Mutating a nanobody against a bacterial dehydratase

The starting design is a nanobody that sits against a dehydratase from Pseudomonadota, using all three CDR loops and part of its framework.

Target sequence: MQFVIDPAHPCLPGHFPGHPIVPGVVLLDRVVEAIEADAGPLHGVRLPQVKFLQPLHPGEVARIELDGAAPRWRFRVMRDDVLLASGDVVAGGAP

Starting nanobody: EVQLVESGGGLVQAGGSLRLSCVASGILSEDGVNAWYRQPPGNERDWVATIIGESIDYADSVKGRFTVSRDNAKNTLYLQMNSLEPEDTATYYCWDLANRIWGQGTLVTVSS

Co-folded model of the target and the binder:
């Protein structure tokens, strides 16, 4: 799955001007959306072990790679061969 | 079901301080992602800050002036705003990624 954050994205103005960086929460929201596109709506989502390794700038093409299935996925956010972020998404309110 | 309620907004003079609270009706997870956004009058909602576990990130426009904290025992997210500027005038919203929900907002007006 690929996505691009538009330079005019509403959540970006806090990083303007000059060197805008896509906020980590925006990346994570896109990861959850990618999972929901296939697995349906999630609730009580936890994101253990999230790491942000490199920034994503608006206009750059990002790719989401997912492994696993409900209730636990592992994600990687990539720009070409560069790992930008990784972590887990755990669905459901199971204790 | 989690619901979020922001409070603490009001009118303040430039240079002043306010502390916003966002109280969740359910349990906020240690592994959860919470954020503050703001919507200036007549504009789109802007990202302000994110807390993920113990890590906090801020928009450049508020770094050094705003501080986010989370009290998981009280299910409350805080935004301490110092050195307020008229450009900080907005309705402030908290957001919980775990449940994909917004609060109703609290208005902050900074007069010059």
């Amino acid at each position: 799955m690929q996505f691009v954050i538009d330079p005019a994205h509403p959540c970006l103005p806090g990083h303007f001007p000059g060197h805008p960086i896509v906020p980590g929460v925006v990346l994570l929201d896109r990861v959850v959306e990618a999972i929901e596109a296939d697995a349906g709506p999630l609730h009580g989502v936890r994101l253990p072990q999230v790491k942000f390794l490199q920034p994503l700038h608006p206009g750059e093409v990002a790719r989401i790679e997912l492994d696993g299935a409900a209730p636990r996925w592992r994600f990687r956010v990539m720009r070409d061969d560069v790992l930008l972020a990784s972590g887990d998404v755990v669905a459901g309110g199971a204790p | 079901e989690v619901q979020l309620v922001e409070s603490g907004g009001g009118l303040v003079q430039a240079g002043g301080s306010l502390r916003l609270s966002c109280v969740a009706s359910g349990i906020l997870s240690e592994d959860g992602v919470n954020a503050w956004y703001r919507q200036p009058p007549g504009n789109e909602r802007d990202w302000v800050a994110t807390i993920i576990g113990e890590s906090i990130d801020y928009a450049d426009s508020v770094k050094g002036r705003f501080t986010v904290s989370r009290d998981n025992a009280k299910n409350t997210l805080y935004l301490q705003m110092n050195s307020l500027e008229p450009e900080d005038t907005a309705t402030y919203y908290c957001w919980d990624l775990a449940n994909r929900i917004w609060g109703q907002g609290t208005l902050v007006t900074v007069s010059s």

Numbering is sequential along each chain, not by an antibody scheme. The nanobody's Val33 (CDR1), Thr50 and Ile52 (CDR2) and Leu97 (CDR3) cover a hydrophobic target patch, formed by helical Val25 and Leu28 and loop residues Leu47 and Phe52. Alongside, nanobody Asp31, Ala98 and Asn99 hydrogen-bond to the backbone of the target's Gly44–Leu47 loop, while nanobody Arg100 meets an acidic helix face.

All structures and binding changes here are computed predictions, unconfirmed by measurement. Each design mutates the running best, initially the starting nanobody.

What does Val33→Thr do, given that the valine rests on target Val25, Leu28 and Leu47?

Result: The design ranks lower and has no reliable pose. Threonine is about valine's size, so the likely cost is placing a hydroxyl among nonpolar side chains.

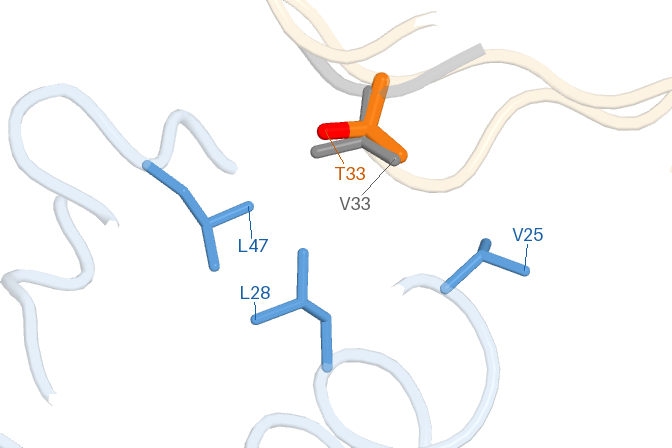
Val33→Thr by target Val25, Leu28 and Leu47, with the old side chain gray, the new one orange and target residues blue. The close-ups each come from a single predicted structure, whose polar contacts are dashed; the text follows the consensus of the predictions, so the two can differ.

Leu97 lies against target Leu28, Asp29 and Leu47. How does Leu97→Phe fare?

Result: It is inferior by the score. The ring additionally reaches target Val25, Val32 and Val45, but the pose shifts and nanobody Val33, Tyr37 and Asn99 lose contacts. The extra bulk probably displaces its neighbours.

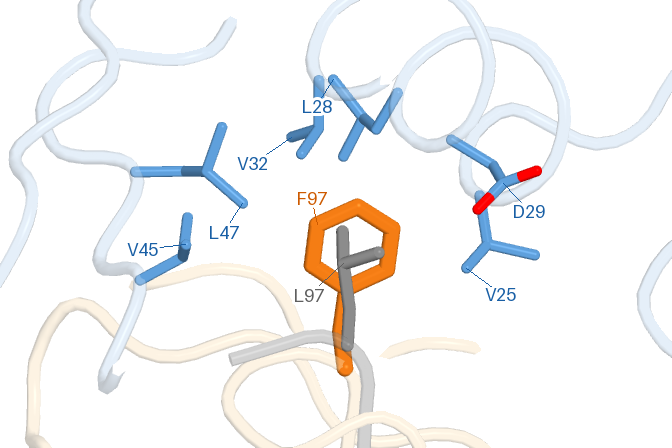
Leu97→Phe among target Val25, Leu28, Val32, Val45 and Leu47.

What about Leu97→Val, facing the same target residues?

Result: This too ranks lower, and its placement is uncertain. Valine may be too short to reach the patch.

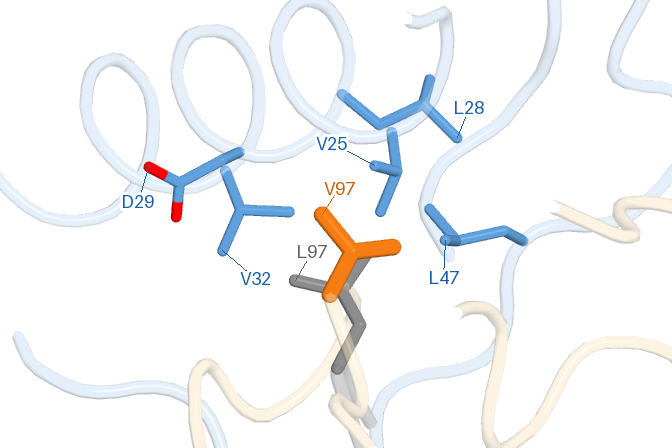
Leu97→Val near target Leu28, Asp29 and Leu47.

In CDR3, Trp95 grazes target Val25 and Asp29, and Arg100 forms salt bridges with target Asp29, Glu33 and Glu36. What follows from Trp95→Lys + Arg100→Thr?

Result: The pair ranks far lower, with no dependable pose. Losing the charge pairing, the aromatic ring or both could be responsible.

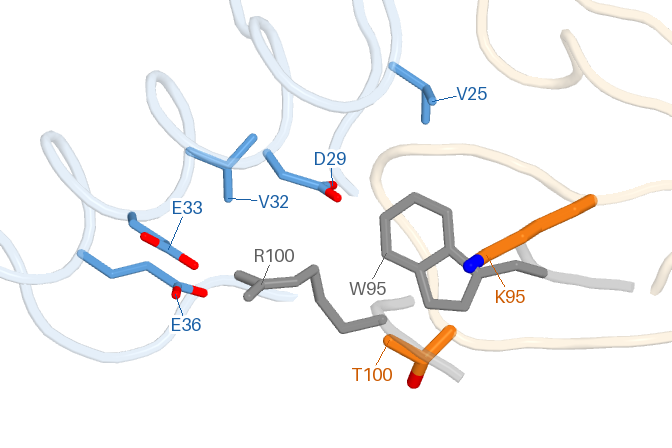
Trp95→Lys + Arg100→Thr with target Val25, Asp29, Glu33 and Glu36.

Ser29 in CDR1 touches target Arg46. Does Ser29→Glu change the ranking?

Result: The two designs are about level, so serine stays. Glutamate touches Arg46 without forming a salt bridge, which may explain the lack of gain. Nanobody Arg100 trades its bridges to target Asp29 and Glu33 for contacts with Val32 and the Leu42 backbone.

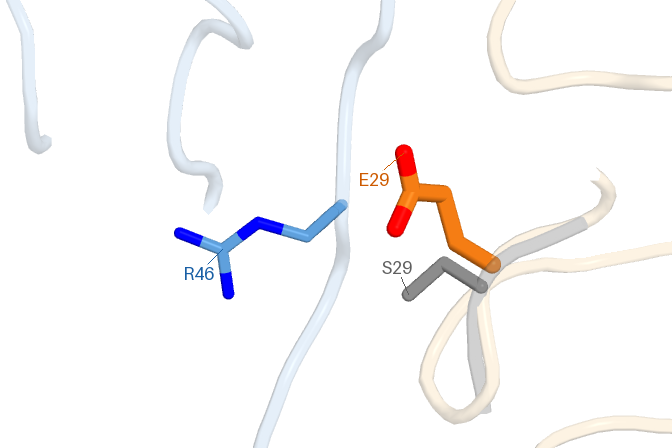
Ser29→Glu beside target Arg46.

Val33 sits on the hydrophobic patch, and Ala98 pairs backbone to backbone with target Gly44 and Val45. How does Val33→Ala + Ala98→Arg compare?

Result: It is inferior by the score and cannot be placed with confidence. Alanine may leave a cavity, or arginine may crowd the backbone pairing.

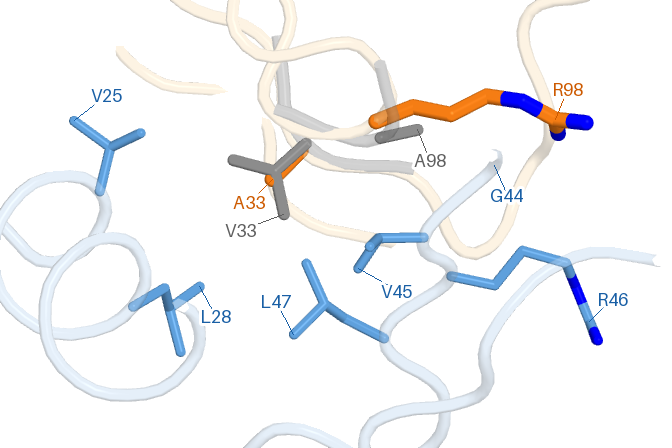
Val33→Ala + Ala98→Arg with target Val25, Leu28, Gly44, Val45 and Leu47.

What happens with Trp95→Gln alone, where the ring only brushes target Val25 and Asp29?

Result: The design ranks lower, and no clear pose emerges. Such light contacts do not explain this; perhaps the ring supports the shape of CDR3.

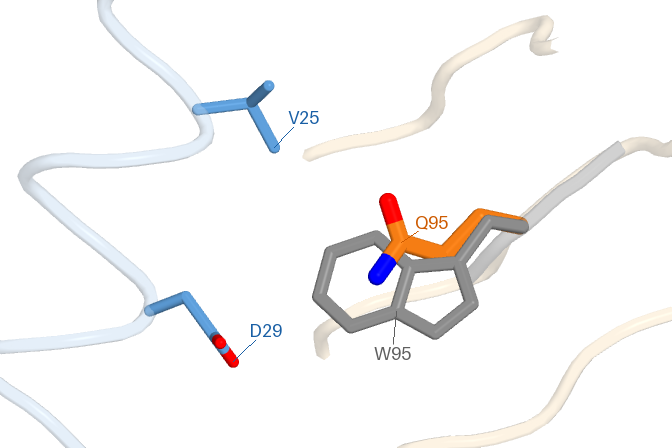
Trp95→Gln near target Val25 and Asp29.

Ile52 contacts target Leu28 and Phe52. What is the effect of Ile52→Leu?

Result: It is superior by the score and becomes the running best. Leucine meets target Val50 instead, while nanobody Val33, Tyr37 and Arg100 shed some contacts. Its branching may fit better, though the contacts alone do not account for the gain.

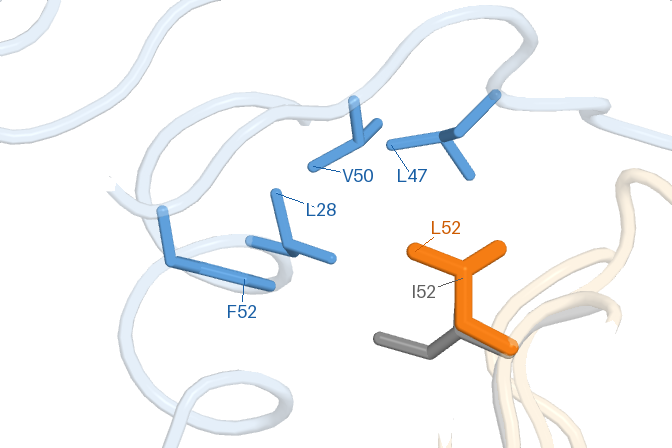
Ile52→Leu among target Leu28, Leu47, Val50 and Phe52.

Neither Gly32 in CDR1 nor Asp57 in CDR2 touches the target consistently. Where does Gly32→Leu + Asp57→Glu rank?

Result: It ranks higher, and both mutations are carried forward. Leu32 lies along target Arg46, and Glu57 touches target Pro23 and hydrogen-bonds to the Gly24 backbone. Nanobody Arg100 exchanges its bridge to target Asp29 for a bond to the Leu42 backbone. Longer side chains plausibly span gaps, but neither can be credited alone.

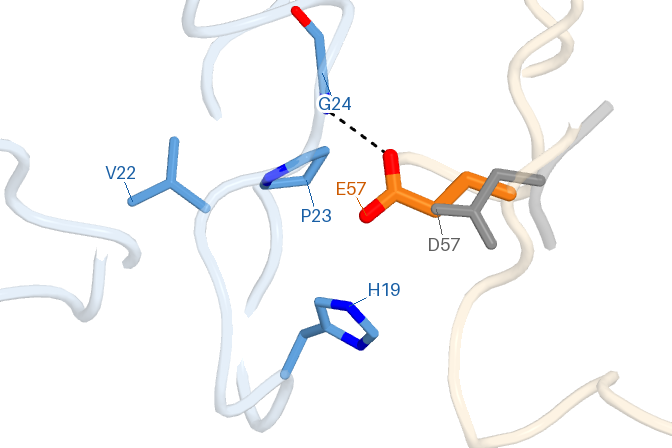
Asp57→Glu by target His19, Val22, Pro23 and Gly24.

Asp31 forms a salt bridge with target Arg46, touches Pro48 and pairs with the Leu47 backbone. What does Asp31→Val do?

Result: The design is far inferior by the score. Valine touches target Leu47 and Pro48, but the salt bridge and backbone bond disappear, and nanobody Leu32 leaves target Arg46. The aspartate probably anchors CDR1 to this loop.

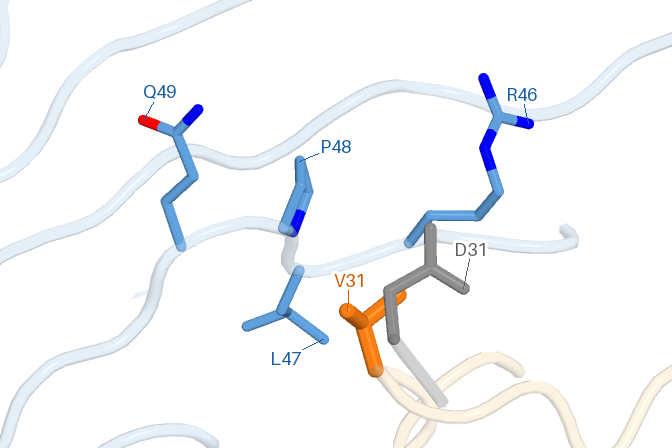
Asp31→Val against target Arg46, Leu47 and Pro48.

Leu32 rests on target Arg46, and Leu97 now on target Leu28 and Asp29. How does Leu32→Glu + Leu97→Ile perform?

Result: It ranks far lower. Despite its charge, Glu32 only skims target Val45 and Arg46, while Ile97 contacts target Leu28, Val32 and Leu47. Lost packing along the arginine or altered branching at position 97 may be the cause.

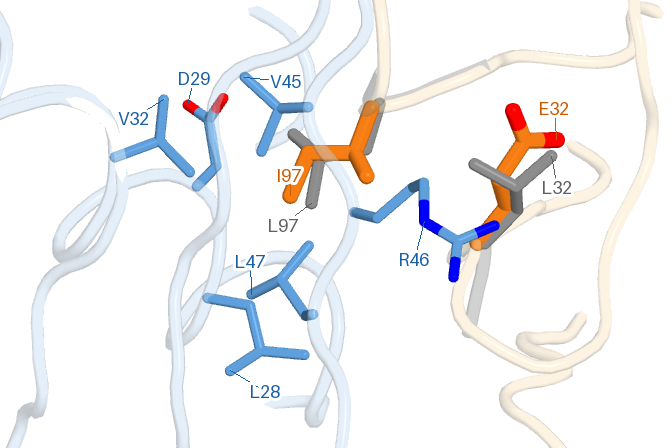
Leu32→Glu + Leu97→Ile with target Leu28, Val32, Arg46 and Leu47.

Ser29 has no lasting contact at this stage, and Leu32 still meets target Arg46. What comes of Ser29→Leu + Leu32→Lys?

Result: By the score, it is far inferior. Leu29 finds no steady partner, while Lys32 stays on target Arg46 and bonds to the backbone of the target's terminal Ala94 and Pro95. The pose shifts, and nanobody Asp31 loses its salt bridge and backbone bond, a loss that probably outweighs the new contacts.

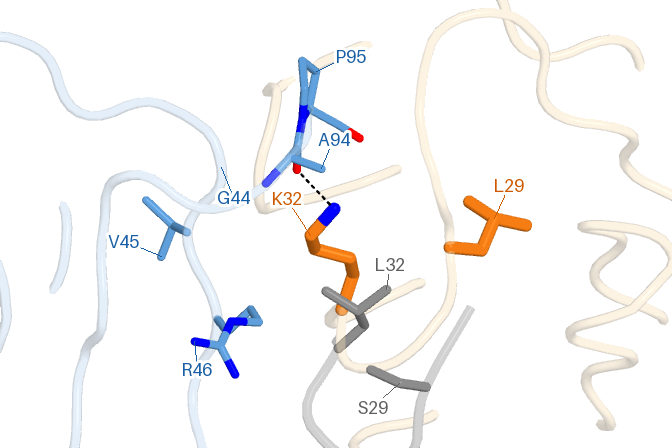
Ser29→Leu + Leu32→Lys near target Arg46, Ala94 and Pro95.

In the running best, Val33 and Thr50 both lean on target Val25. How does Val33→Leu + Thr50→Met fare?

Result: The pair ranks higher and becomes the running best. Leu33 spans target Val25, Leu28 and Leu47, and Met50 covers target Gly24, Val25 and Phe52. Nanobody Leu52 and Leu97 also gain target Leu47, and Leu97 adds Val45. Together, the larger side chains seem to cover the patch more completely.

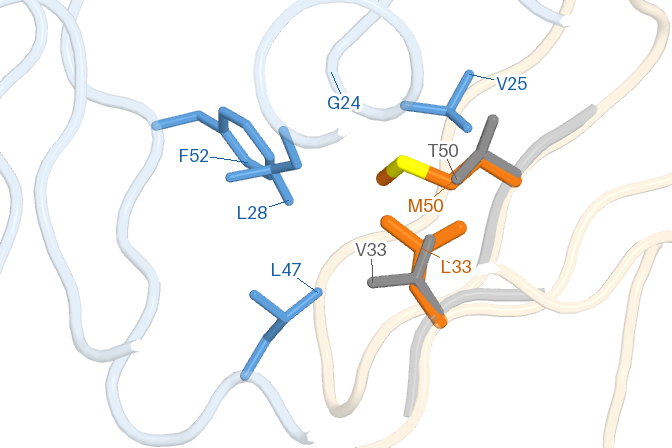
Val33→Leu + Thr50→Met with target Gly24, Val25, Leu28, Leu47 and Phe52.

With Leu33 on that patch and Ala98 against target Gly44 and Val45, what does Leu33→Tyr + Ala98→Asn do?

Result: It ranks far lower and yields no trustworthy pose. Tyrosine may be too large and polar for the site, although asparagine could also disturb the backbone pairing.

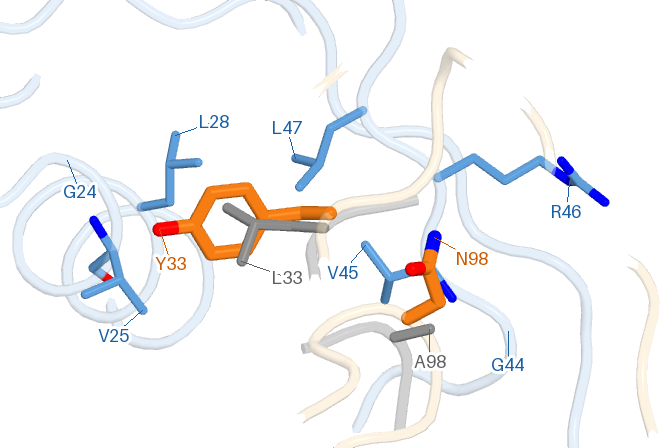
Leu33→Tyr + Ala98→Asn by target Val25, Leu28, Gly44, Val45 and Leu47.

Asn34 in CDR1 makes no regular contact with the target. Does Asn34→Leu matter?

Result: The ranking is essentially unchanged, and asparagine is kept. Leucine has no steady contact either, which probably explains the tie, though nanobody Leu97 loses target Val45.

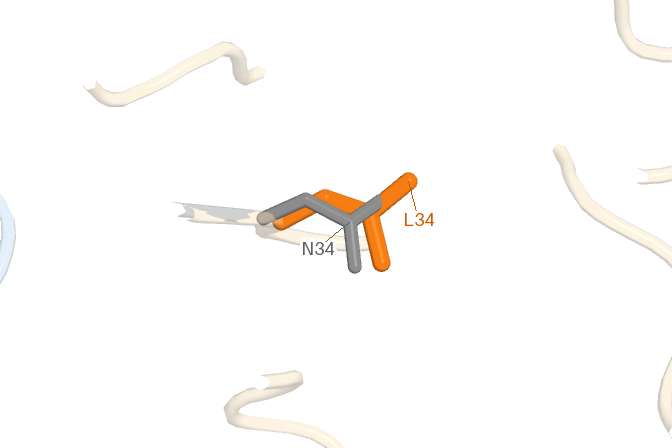
Asn34→Leu, with no target residue close enough to draw.

Ala98 pairs with target Gly44 and Val45, and Asn99 bonds to the Gly44 backbone. Where does Ala98→Ile + Asn99→Glu stand?

Result: It is inferior by the score. The backbone bonds survive and Glu99 adds a hydrogen bond to target His43, but nanobody positions 97 and 98 stop packing against target Val45. That looser fit, or added negative charge near an acidic helix, may be the cost.

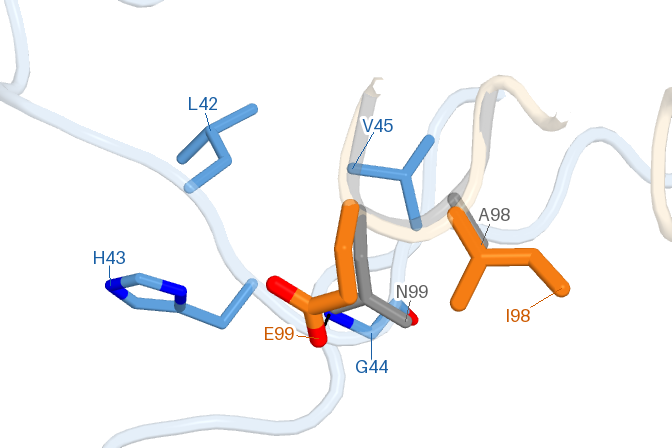
Ala98→Ile + Asn99→Glu along target Leu42, His43, Gly44 and Val45.

Leu52 touches target Leu47 and Val50, and Leu97 touches target Leu28, Val45 and Leu47. What follows from Leu52→Glu + Leu97→Gly?

Result: The design ranks far lower and adopts a different pose. Glu52 bonds to the target's Gly24 backbone, and Gly97 scarcely reaches target Gly14. Removing both leucines likely strips away packing that holds the original orientation.

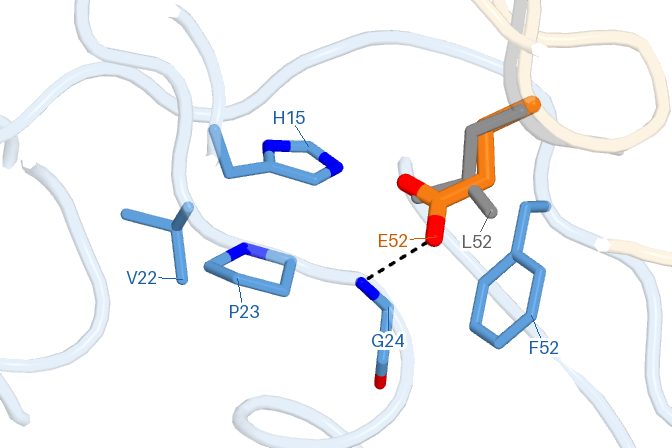
Leu52→Glu near target Pro23, Gly24 and Phe52, with the old nanobody laid onto the new pose.

The best design overall carries Gly32→Leu + Val33→Leu + Thr50→Met + Ile52→Leu + Asp57→Glu. It ranks far higher than the start, and its interface is predicted with confidence.

Final nanobody: EVQLVESGGGLVQAGGSLRLSCVASGILSEDLLNAWYRQPPGNERDWVAMILGESIEYADSVKGRFTVSRDNAKNTLYLQMNSLEPEDTATYYCWDLANRIWGQGTLVTVSS

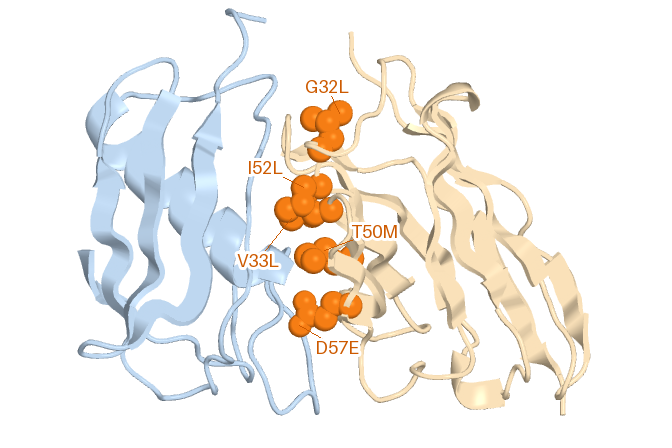
The whole final complex, with the target pale blue, the nanobody pale orange and side chains that differ from the start as orange spheres.

Against this target, the predictions favor medium-sized nonpolar side chains over its Val25, Leu28, Leu47, Val50 and Phe52: leucine at nanobody positions 33, 52 and 97, and methionine at 50. Around that core, they favor Asp31 and Leu32 against target Arg46, Glu57 at the target's Gly24 backbone, a small Ala98 beside target Gly44 and Val45, and Arg100 facing target Glu36. The evidence for nanobody positions 32, 50, 57, 98 and 100, and for leucine at 33, comes only from paired mutations. Nanobody Trp95 is also worth keeping; in the final model it joins framework residues such as Tyr37 and Trp47 against the target's Pro13–His19 loop.

The predictions disfavor polar, shortened or aromatic replacements in the leucine core, and new contacts gained at the expense of the bonds to the target's Gly44–Leu47 loop.